# Fitting a minibinder to the acidic and aromatic face of a DUF7693 protein

Carboxylates and aromatic rings sit side by side at this site on a DUF7693 domain-containing protein from Burkholderiaceae. A binder must replace the water around the acids with polar partners while also fitting against the rings. All structures and outcomes here come from computation, not experiment.

Target sequence: MSAIQASEIVEVFRQALRGEIAVKVEGDESWDKIYCGDVEFMFGEWRIVVFNDCSEFDYVSSALAPDGREGEFDDWWPGSPVDMLTMEELAAMENLVESLEPEVRA

Starting binder, 77 residues: SEEERVARLRRLVEALWSRYLDEALAAIDEPDPAYAADDLIYRIIDLEIPDPALARDRRHVRQQLRRRWRQVAKARQ

Modelled complex:
């Protein structure tokens, strides 16, 4: 089993903050519309599910790497990738995801 | 040590989950199950880990209880 390390996900978040990869919200609801629950994103080719706790970027529920490796919350807890971000990075991530709108489905 | 802390928190999560399981399952039947479960979990944390100086412990236990509830809720769909 190939394990996704928490640091890999942190780097993906940082690439997004630097504008190096595109971020899209999946599903029908924007981050702002989900008061408590999982929100699925594409960070470039990474599929990352983040738990929204009343608008806070709380923890990564699961991740699927482009190479097919999977990771989930218990692989990292209590060392969630979110816990490895600085306070400034976390605030920036929250602002970034708040600006995303779901894509219109065909 | 961090290892001892994690082991302690895992035991606490198991104890709290067992103690509050019936109430957690009842939340699934509420009109807004996710809201009901979240409210319950915050109340459990305030009752069982009331010391605000233990904010990291409170957050990490909350995460585990919430994840377990969501797994049970999904399984009952």
């Amino acid at each position: 089993m190939s394990a996704i390390q928490a640091s890999e996900i942190v780097e993906v978040f940082r690439q997004a903050l630097r504008g190096e990869i595109a971020v899209k919200v999946e599903g029908d609801e924007s981050w702002d519309k989900i008061y408590c629950g999982d929100v699925e994103f594409m960070f470039g080719e990474w599929r990352i599910v983040v738990f929204n706790d009343c608008s806070e970027f709380d923890y990564v529920s699961s991740a699927l790497a482009p190479d097919g490796r999977e990771g989930e919350f218990d692989d990292w807890w209590p060392g969630s990738p979110v816990d490895m971000l600085t306070m400034e990075e976390l605030a920036a991530m929250e602002n970034l995801v708040e600006s995303l709108e779901p894509e219109v489905r065909a | 040590s961090e290892e001892e802390r994690v082991a302690r928190l895992r035991r606490l999560v198991e104890a709290l989950w067992s103690r509050y399981l019936d109430e957690a399952l009842a939340a699934i039947d509420e009109p807004d199950p996710a809201y009901a479960a979240d409210d319950l979990i915050y109340r459990i944390i305030d009752l069982e880990i009331p010391d605000p100086a233990l904010a990291r412990d409170r957050r990490h236990v909350r995460q585990q209880l919430r994840r377990r509830w969501r797994q049970v809720a999904k399984a009952r769909q």

The binder's third helix makes most of the initial contacts, meeting the target's Asp53, Asp58, Glu72, Asp74 and Asp83 along with Phe51, Tyr59, Phe73 and Trp77. Its first helix rests on the target's Trp77 and Pro78, and its second approaches Asp53. Every substitution is in the binder.

## R59N/R67K

Is R59N/R67K a downgrade from the starting design? No, it is predicted to be essentially a lateral move, so it is set aside. In helix 3, Asn59 gives up arginine's salt bridges to the target's Asp58 and Asp83. Lys67 keeps the contacts with Glu72 and Phe73 and adds a bridge to Asp74, which may offset the loss.

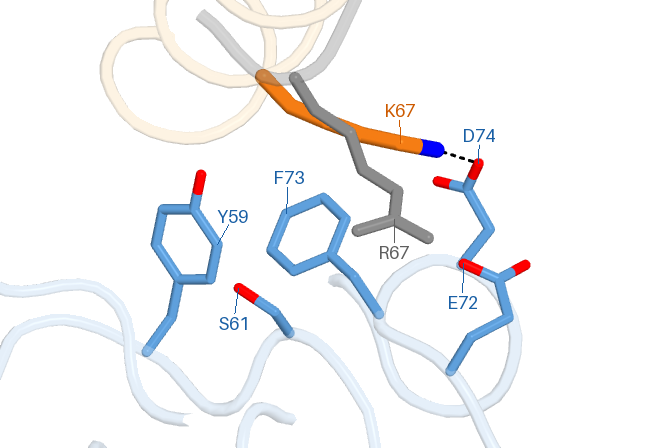
R67K beside the target's Glu72, Phe73 and Asp74, with the old side chain gray, the new one orange and target residues blue. In every panel, a dashed line is a polar contact in that particular model; some don't hold up in repeat predictions, and the text doesn't count them.

## Q63K/R70K

Should Q63K/R70K go into affinity maturation? It is optional: predicted binding is about unchanged, and the starting design stays. In helix 3, Lys63 trades glutamine's hydrogen bond with the target's Asp58 side chain for one with its backbone, and pairs with Asp83. Lys70 adds a salt bridge to the target's Asp38. The binder's Arg59 lets go of Asp58, however, so gains and losses may cancel.

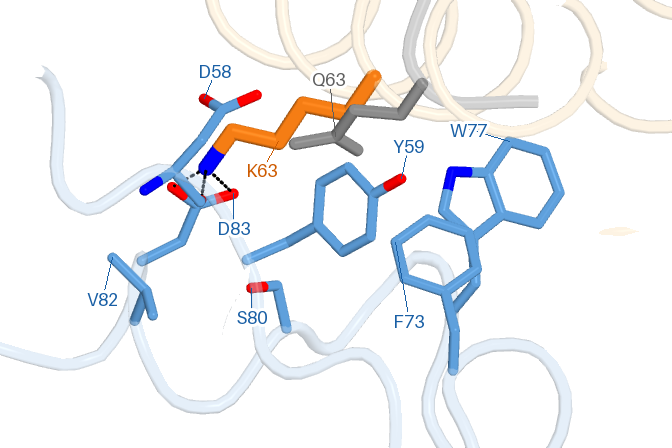
Q63K with the target's Asp58, Tyr59, Phe73 and Asp83.

## L9I/R10L/Q63F

Which direction does binding move with L9I/R10L/Q63F? Downward, by prediction, and no reliable binding mode emerges. The original Leu9 and Arg10 in helix 1 lie against the target's Trp77, while Gln63 makes a hydrogen bond to Asp58 that phenylalanine cannot. The blame cannot be divided among the three.

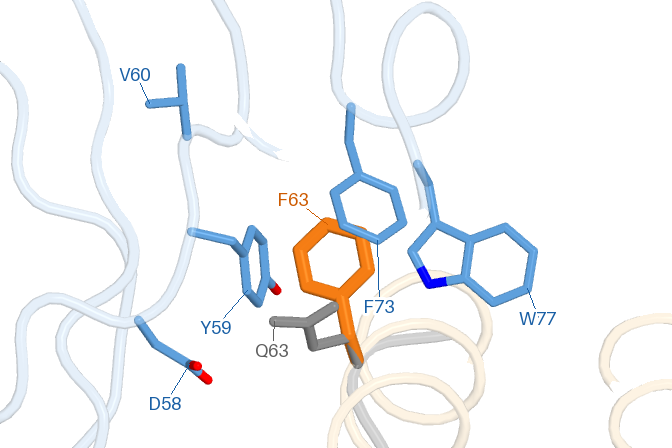
Q63F, superimposed on the earlier design's pose, with the target's Asp58, Tyr59 and Phe73.

## R10N/R62A/R67L

Would R10N/R62A/R67L help or hurt the interaction? It is expected to hurt, and the binder's placement is again uncertain. Three arginines disappear: one lying on the target's Trp77, one bridging Asp53 and Asp58, and one paired with Glu72. Losing so much positive charge opposite an acidic surface is a plausible cause.

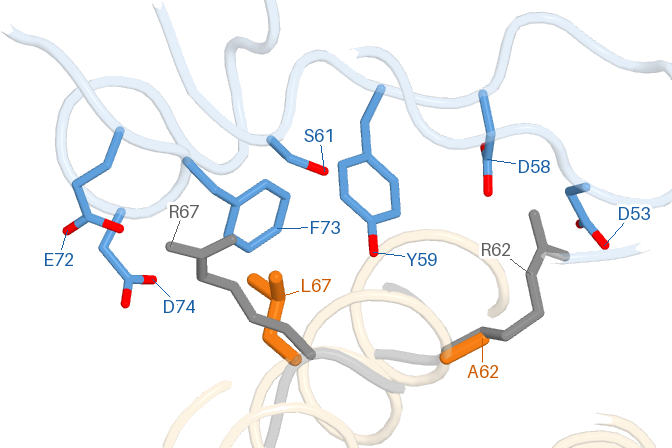
R67L and R62A, superimposed on the earlier design's pose, with the target's Asp53, Asp58, Glu72 and Phe73.

## Q64M

Would Q64M loosen the binder's grip? No, modelled binding holds steady, and the running best is unchanged. Methionine in helix 3 covers the target's Phe73 and Trp77 as glutamine does, but lacks its hydrogen bond to Asp74. That bond appears dispensable when the rings stay covered.

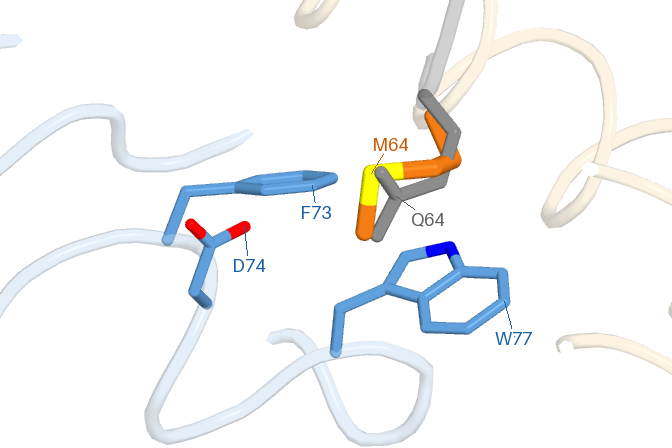
Q64M with the target's Phe73, Asp74 and Trp77.

## Q63M

Should Q63M count as a downgrade? Yes, it is a predicted downgrade, with no dependable docked arrangement. Gln63 touches the target's Tyr59 and Phe73 while hydrogen-bonding to Asp58. Methionine is similar in size but has no donor, which suggests that this position needs a polar tip.

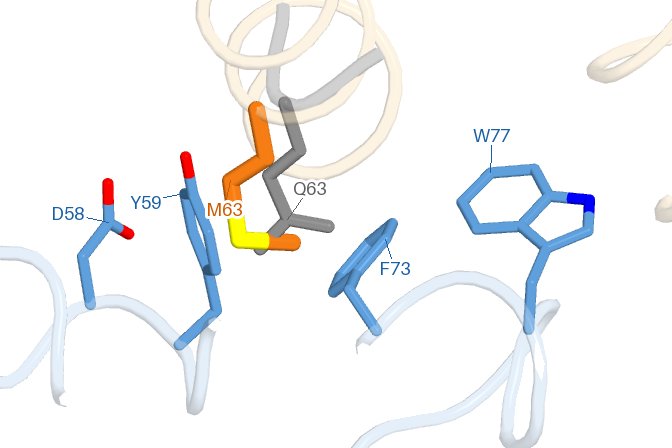
Q63M with the target's Asp58, Tyr59 and Phe73.

## D38K/R67Y

Does D38K/R67Y belong in the next round? Yes, it seems to boost predicted binding and becomes the running best. The binder's Asp38, in helix 2, sits near the like charge of the target's Asp53. Lysine turns that likely repulsion into a salt bridge and also touches Cys54. Tyr67 forgoes arginine's bridge to Glu72 but lies against Tyr59 as well as Phe73. Either substitution, or both, could supply the gain.

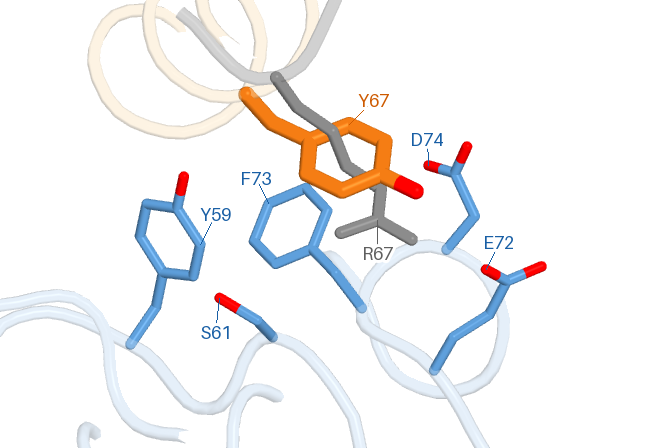
R67Y with the target's Tyr59, Glu72 and Phe73.

## H60Q

Which way does H60Q move binding? Upward, in the prediction, and it joins the running best. In helix 3, Gln60 preserves histidine's hydrogen bonds with the target's Trp77 and Pro78, though it no longer packs against Trp77. A flexible amide may suit this loop better than a ring, but the contacts offer no clear explanation.

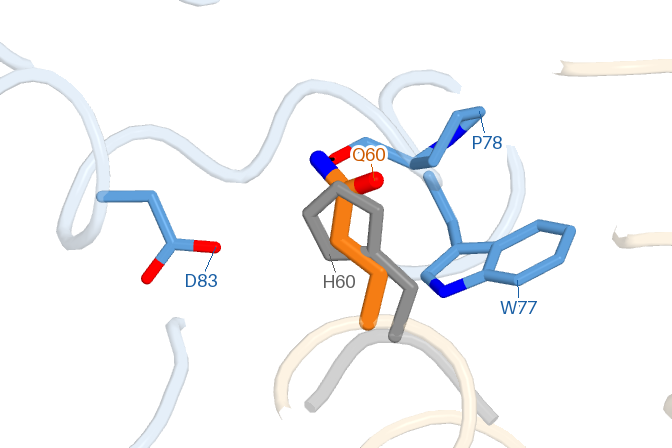
H60Q with the target's Trp77, Pro78 and Asp83.

## L9A/R62M

Does L9A/R62M help or hurt? It hurts computed binding and is dropped. Ala9 meets the target's Trp77, which leucine only grazes in the running best. Met62, in helix 3, has no lasting contact where arginine bridges Asp53 and Asp58, making it the likelier culprit.

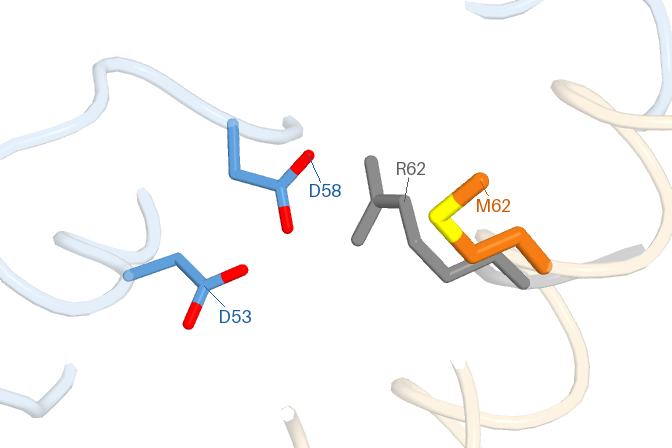
R62M with the target's Asp53 and Asp58.

## R70Q

Would R70Q weaken the hold on the target? No, it is predicted to improve it greatly, giving a new running best. Gln70 stays against the target's Phe51 but surrenders arginine's salt bridge to Asp38 and hydrogen bond to Tyr59. Elsewhere, the binder's Tyr42 bonds to Asp53, its Gln64 reaches Phe73, and its Arg66 meets Tyr59. The smaller, neutral residue may let the helices seat better, though the contacts hardly explain so large a gain.

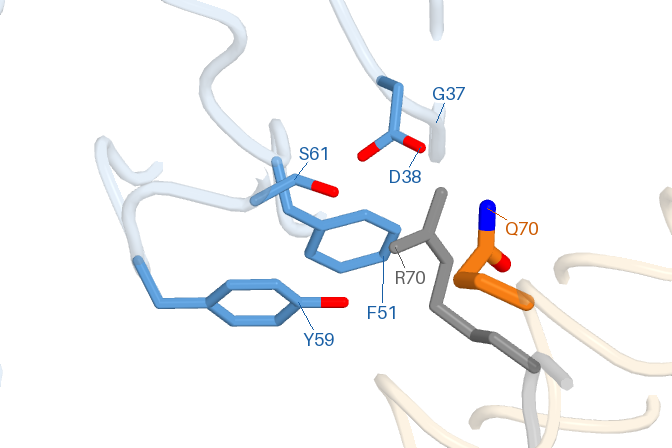
R70Q with the target's Asp38, Phe51 and Tyr59.

## Q63Y

Is Q63Y a step down from the running best? Yes, a large one by prediction. Tyrosine presses against the target's Asp58, Tyr59, Phe73 and Ser80, but loses glutamine's hydrogen bonds to Asp58. The binder's Arg59 also parts from that acid. Together with the lysine and methionine results, this suggests that a slender donor able to reach Asp58 matters more than added bulk.

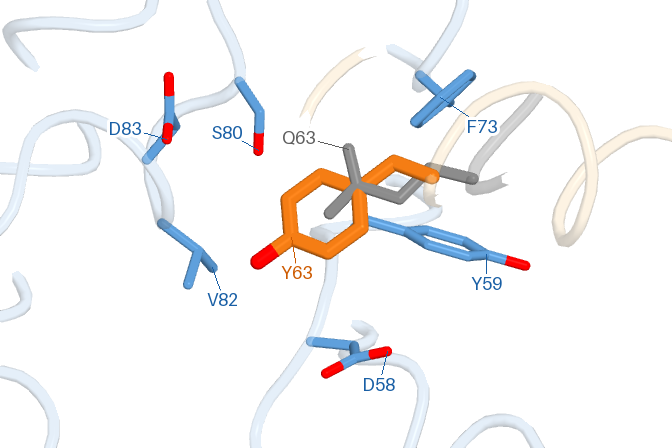
Q63Y with the target's Asp58, Tyr59, Phe73 and Ser80.

## V6A/K38G/Q64D

Should V6A/K38G/Q64D be carried forward? No, it seems to undermine modelled binding. Ala6, in helix 1, still touches the target's Pro78, but Gly38 abandons Asp53 and Cys54. Asp64 remains on the rings while placing a negative charge beside Asp74, glutamine's former partner. Both changes in charge could contribute.

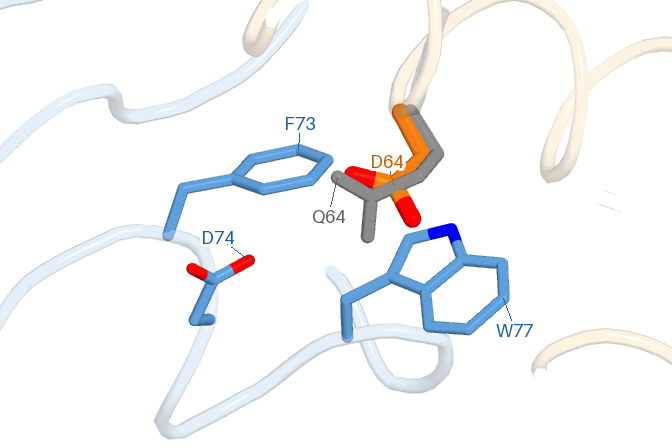
Q64D with the target's Phe73, Asp74 and Trp77.

## A34V/Q64A

Where does binding go with A34V/Q64A? The prediction is downward. Val34, in helix 2, contacts the target's Cys36 just as alanine does. Ala64 keeps Trp77 but loses Phe73 and Asp74. Since methionine is tolerated here without bonding to Asp74, the lost reach to Phe73 is a reasonable suspect, although valine is not cleared.

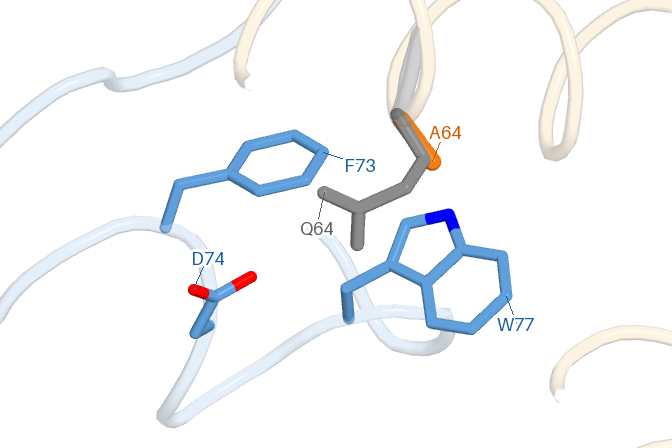
Q64A with the target's Phe73, Asp74 and Trp77.

## R62M

Would R62M alone help or hurt? It is predicted to hurt badly. The salt bridges to the target's Asp53 and Asp58 vanish, and the binder's Tyr42 and Gln63 lose hydrogen bonds to those same acids. Its Arg66 takes up both carboxylates but leaves Phe51, apparently a poor exchange. This isolates Arg62 as an anchor of the modelled interface.

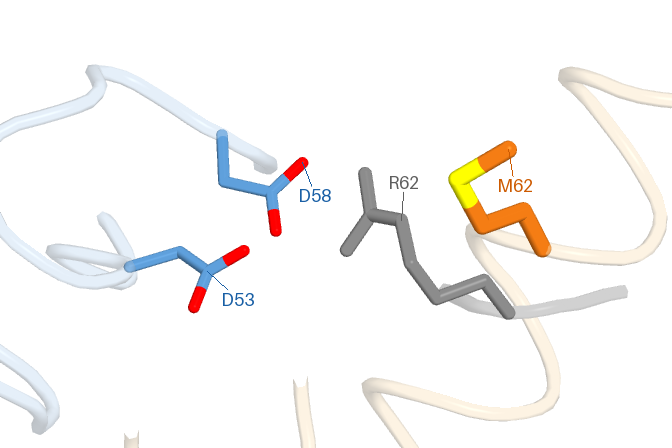
R62M with the target's Asp53 and Asp58.

## Y42E/K74G

Would Y42E/K74G hurt the binder's grip? Yes, weaker binding is expected. Tyr42 in helix 2 hydrogen-bonds to the target's Asp53, and Lys74 in helix 3 pairs with the target's Asp38. Neither replacement holds a contact. Glutamate is also a poor match for an acidic surface, and glycine may destabilize the helix.

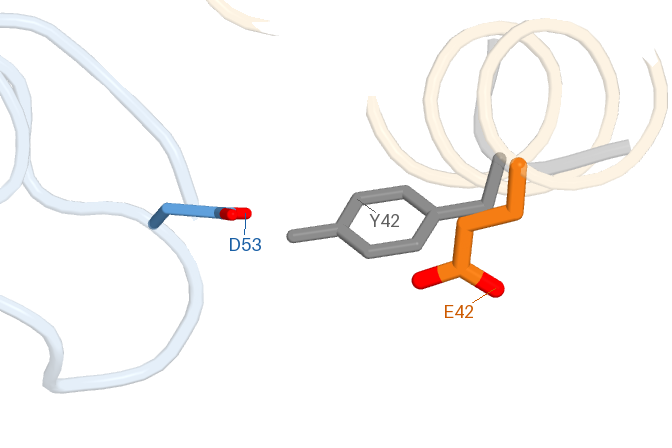
Y42E with the target's Asp53.

## K38R/R66M/R76L

Should K38R/R66M/R76L be considered a downgrade? No, it is a predicted upgrade and becomes the running best. Arg38 keeps the salt bridge to the target's Asp53 and extends its packing from Cys54 to Cys36 and Asp53. Met66 covers Phe51 and Tyr59 as arginine does, without bringing a charge to the rings. Position 76 makes no lasting contact either way. Closer packing may explain the gain, but no substitution can claim it alone.

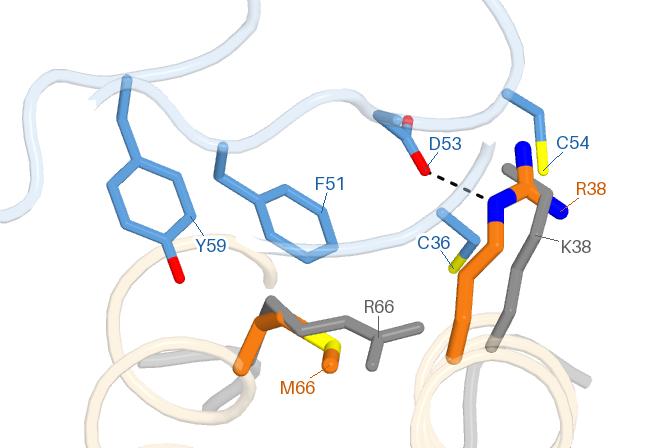
K38R and R66M with the target's Cys36, Phe51, Asp53, Cys54 and Tyr59.

## V6G

Is V6G worth taking into maturation? It is optional, as predicted binding seems unaffected, and valine stays. Glycine only brushes the target's Pro78, where valine rests against it, so this helix 1 contact probably contributes little.

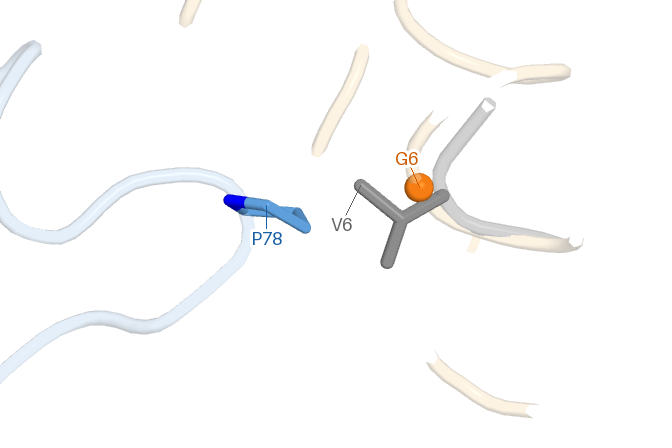
V6G with the target's Pro78.

## What this target wants from a binder

The best design overall carries D38R/H60Q/R66M/R67Y/R70Q/R76L relative to the start. Its interface is modelled with confidence, and its predicted binding is far better.

Final sequence: SEEERVARLRRLVEALWSRYLDEALAAIDEPDPAYAARDLIYRIIDLEIPDPALARDRRQVRQQLMYRWQQVAKALQ

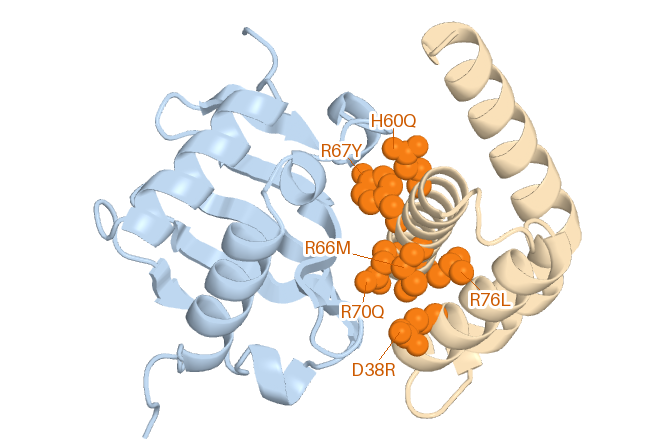
The whole final complex, with the target pale blue, the binder pale orange and side chains that differ from the start as orange spheres.

The predictions favor precise partners for the target's Asp53 and Asp58. The binder's Arg62 bridges both, and position 63 wants a slender donor such as glutamine. A basic residue at 38 and tyrosine at 42 also serve Asp53, although they are tested only alongside other substitutions.

Around the target's rings, the predictions favor neutral side chains with enough reach: glutamine at binder positions 60 and 70, glutamine or methionine at 64 and, on evidence from combined substitutions, methionine at 66 and tyrosine at 67.

They argue against removing the charge at 62, putting methionine or an aromatic ring at 63, shortening 64, or pointing acids at the target's carboxylates. Nor do they reward every salt bridge: even on this acidic surface, position 70 fares far better with glutamine than with arginine.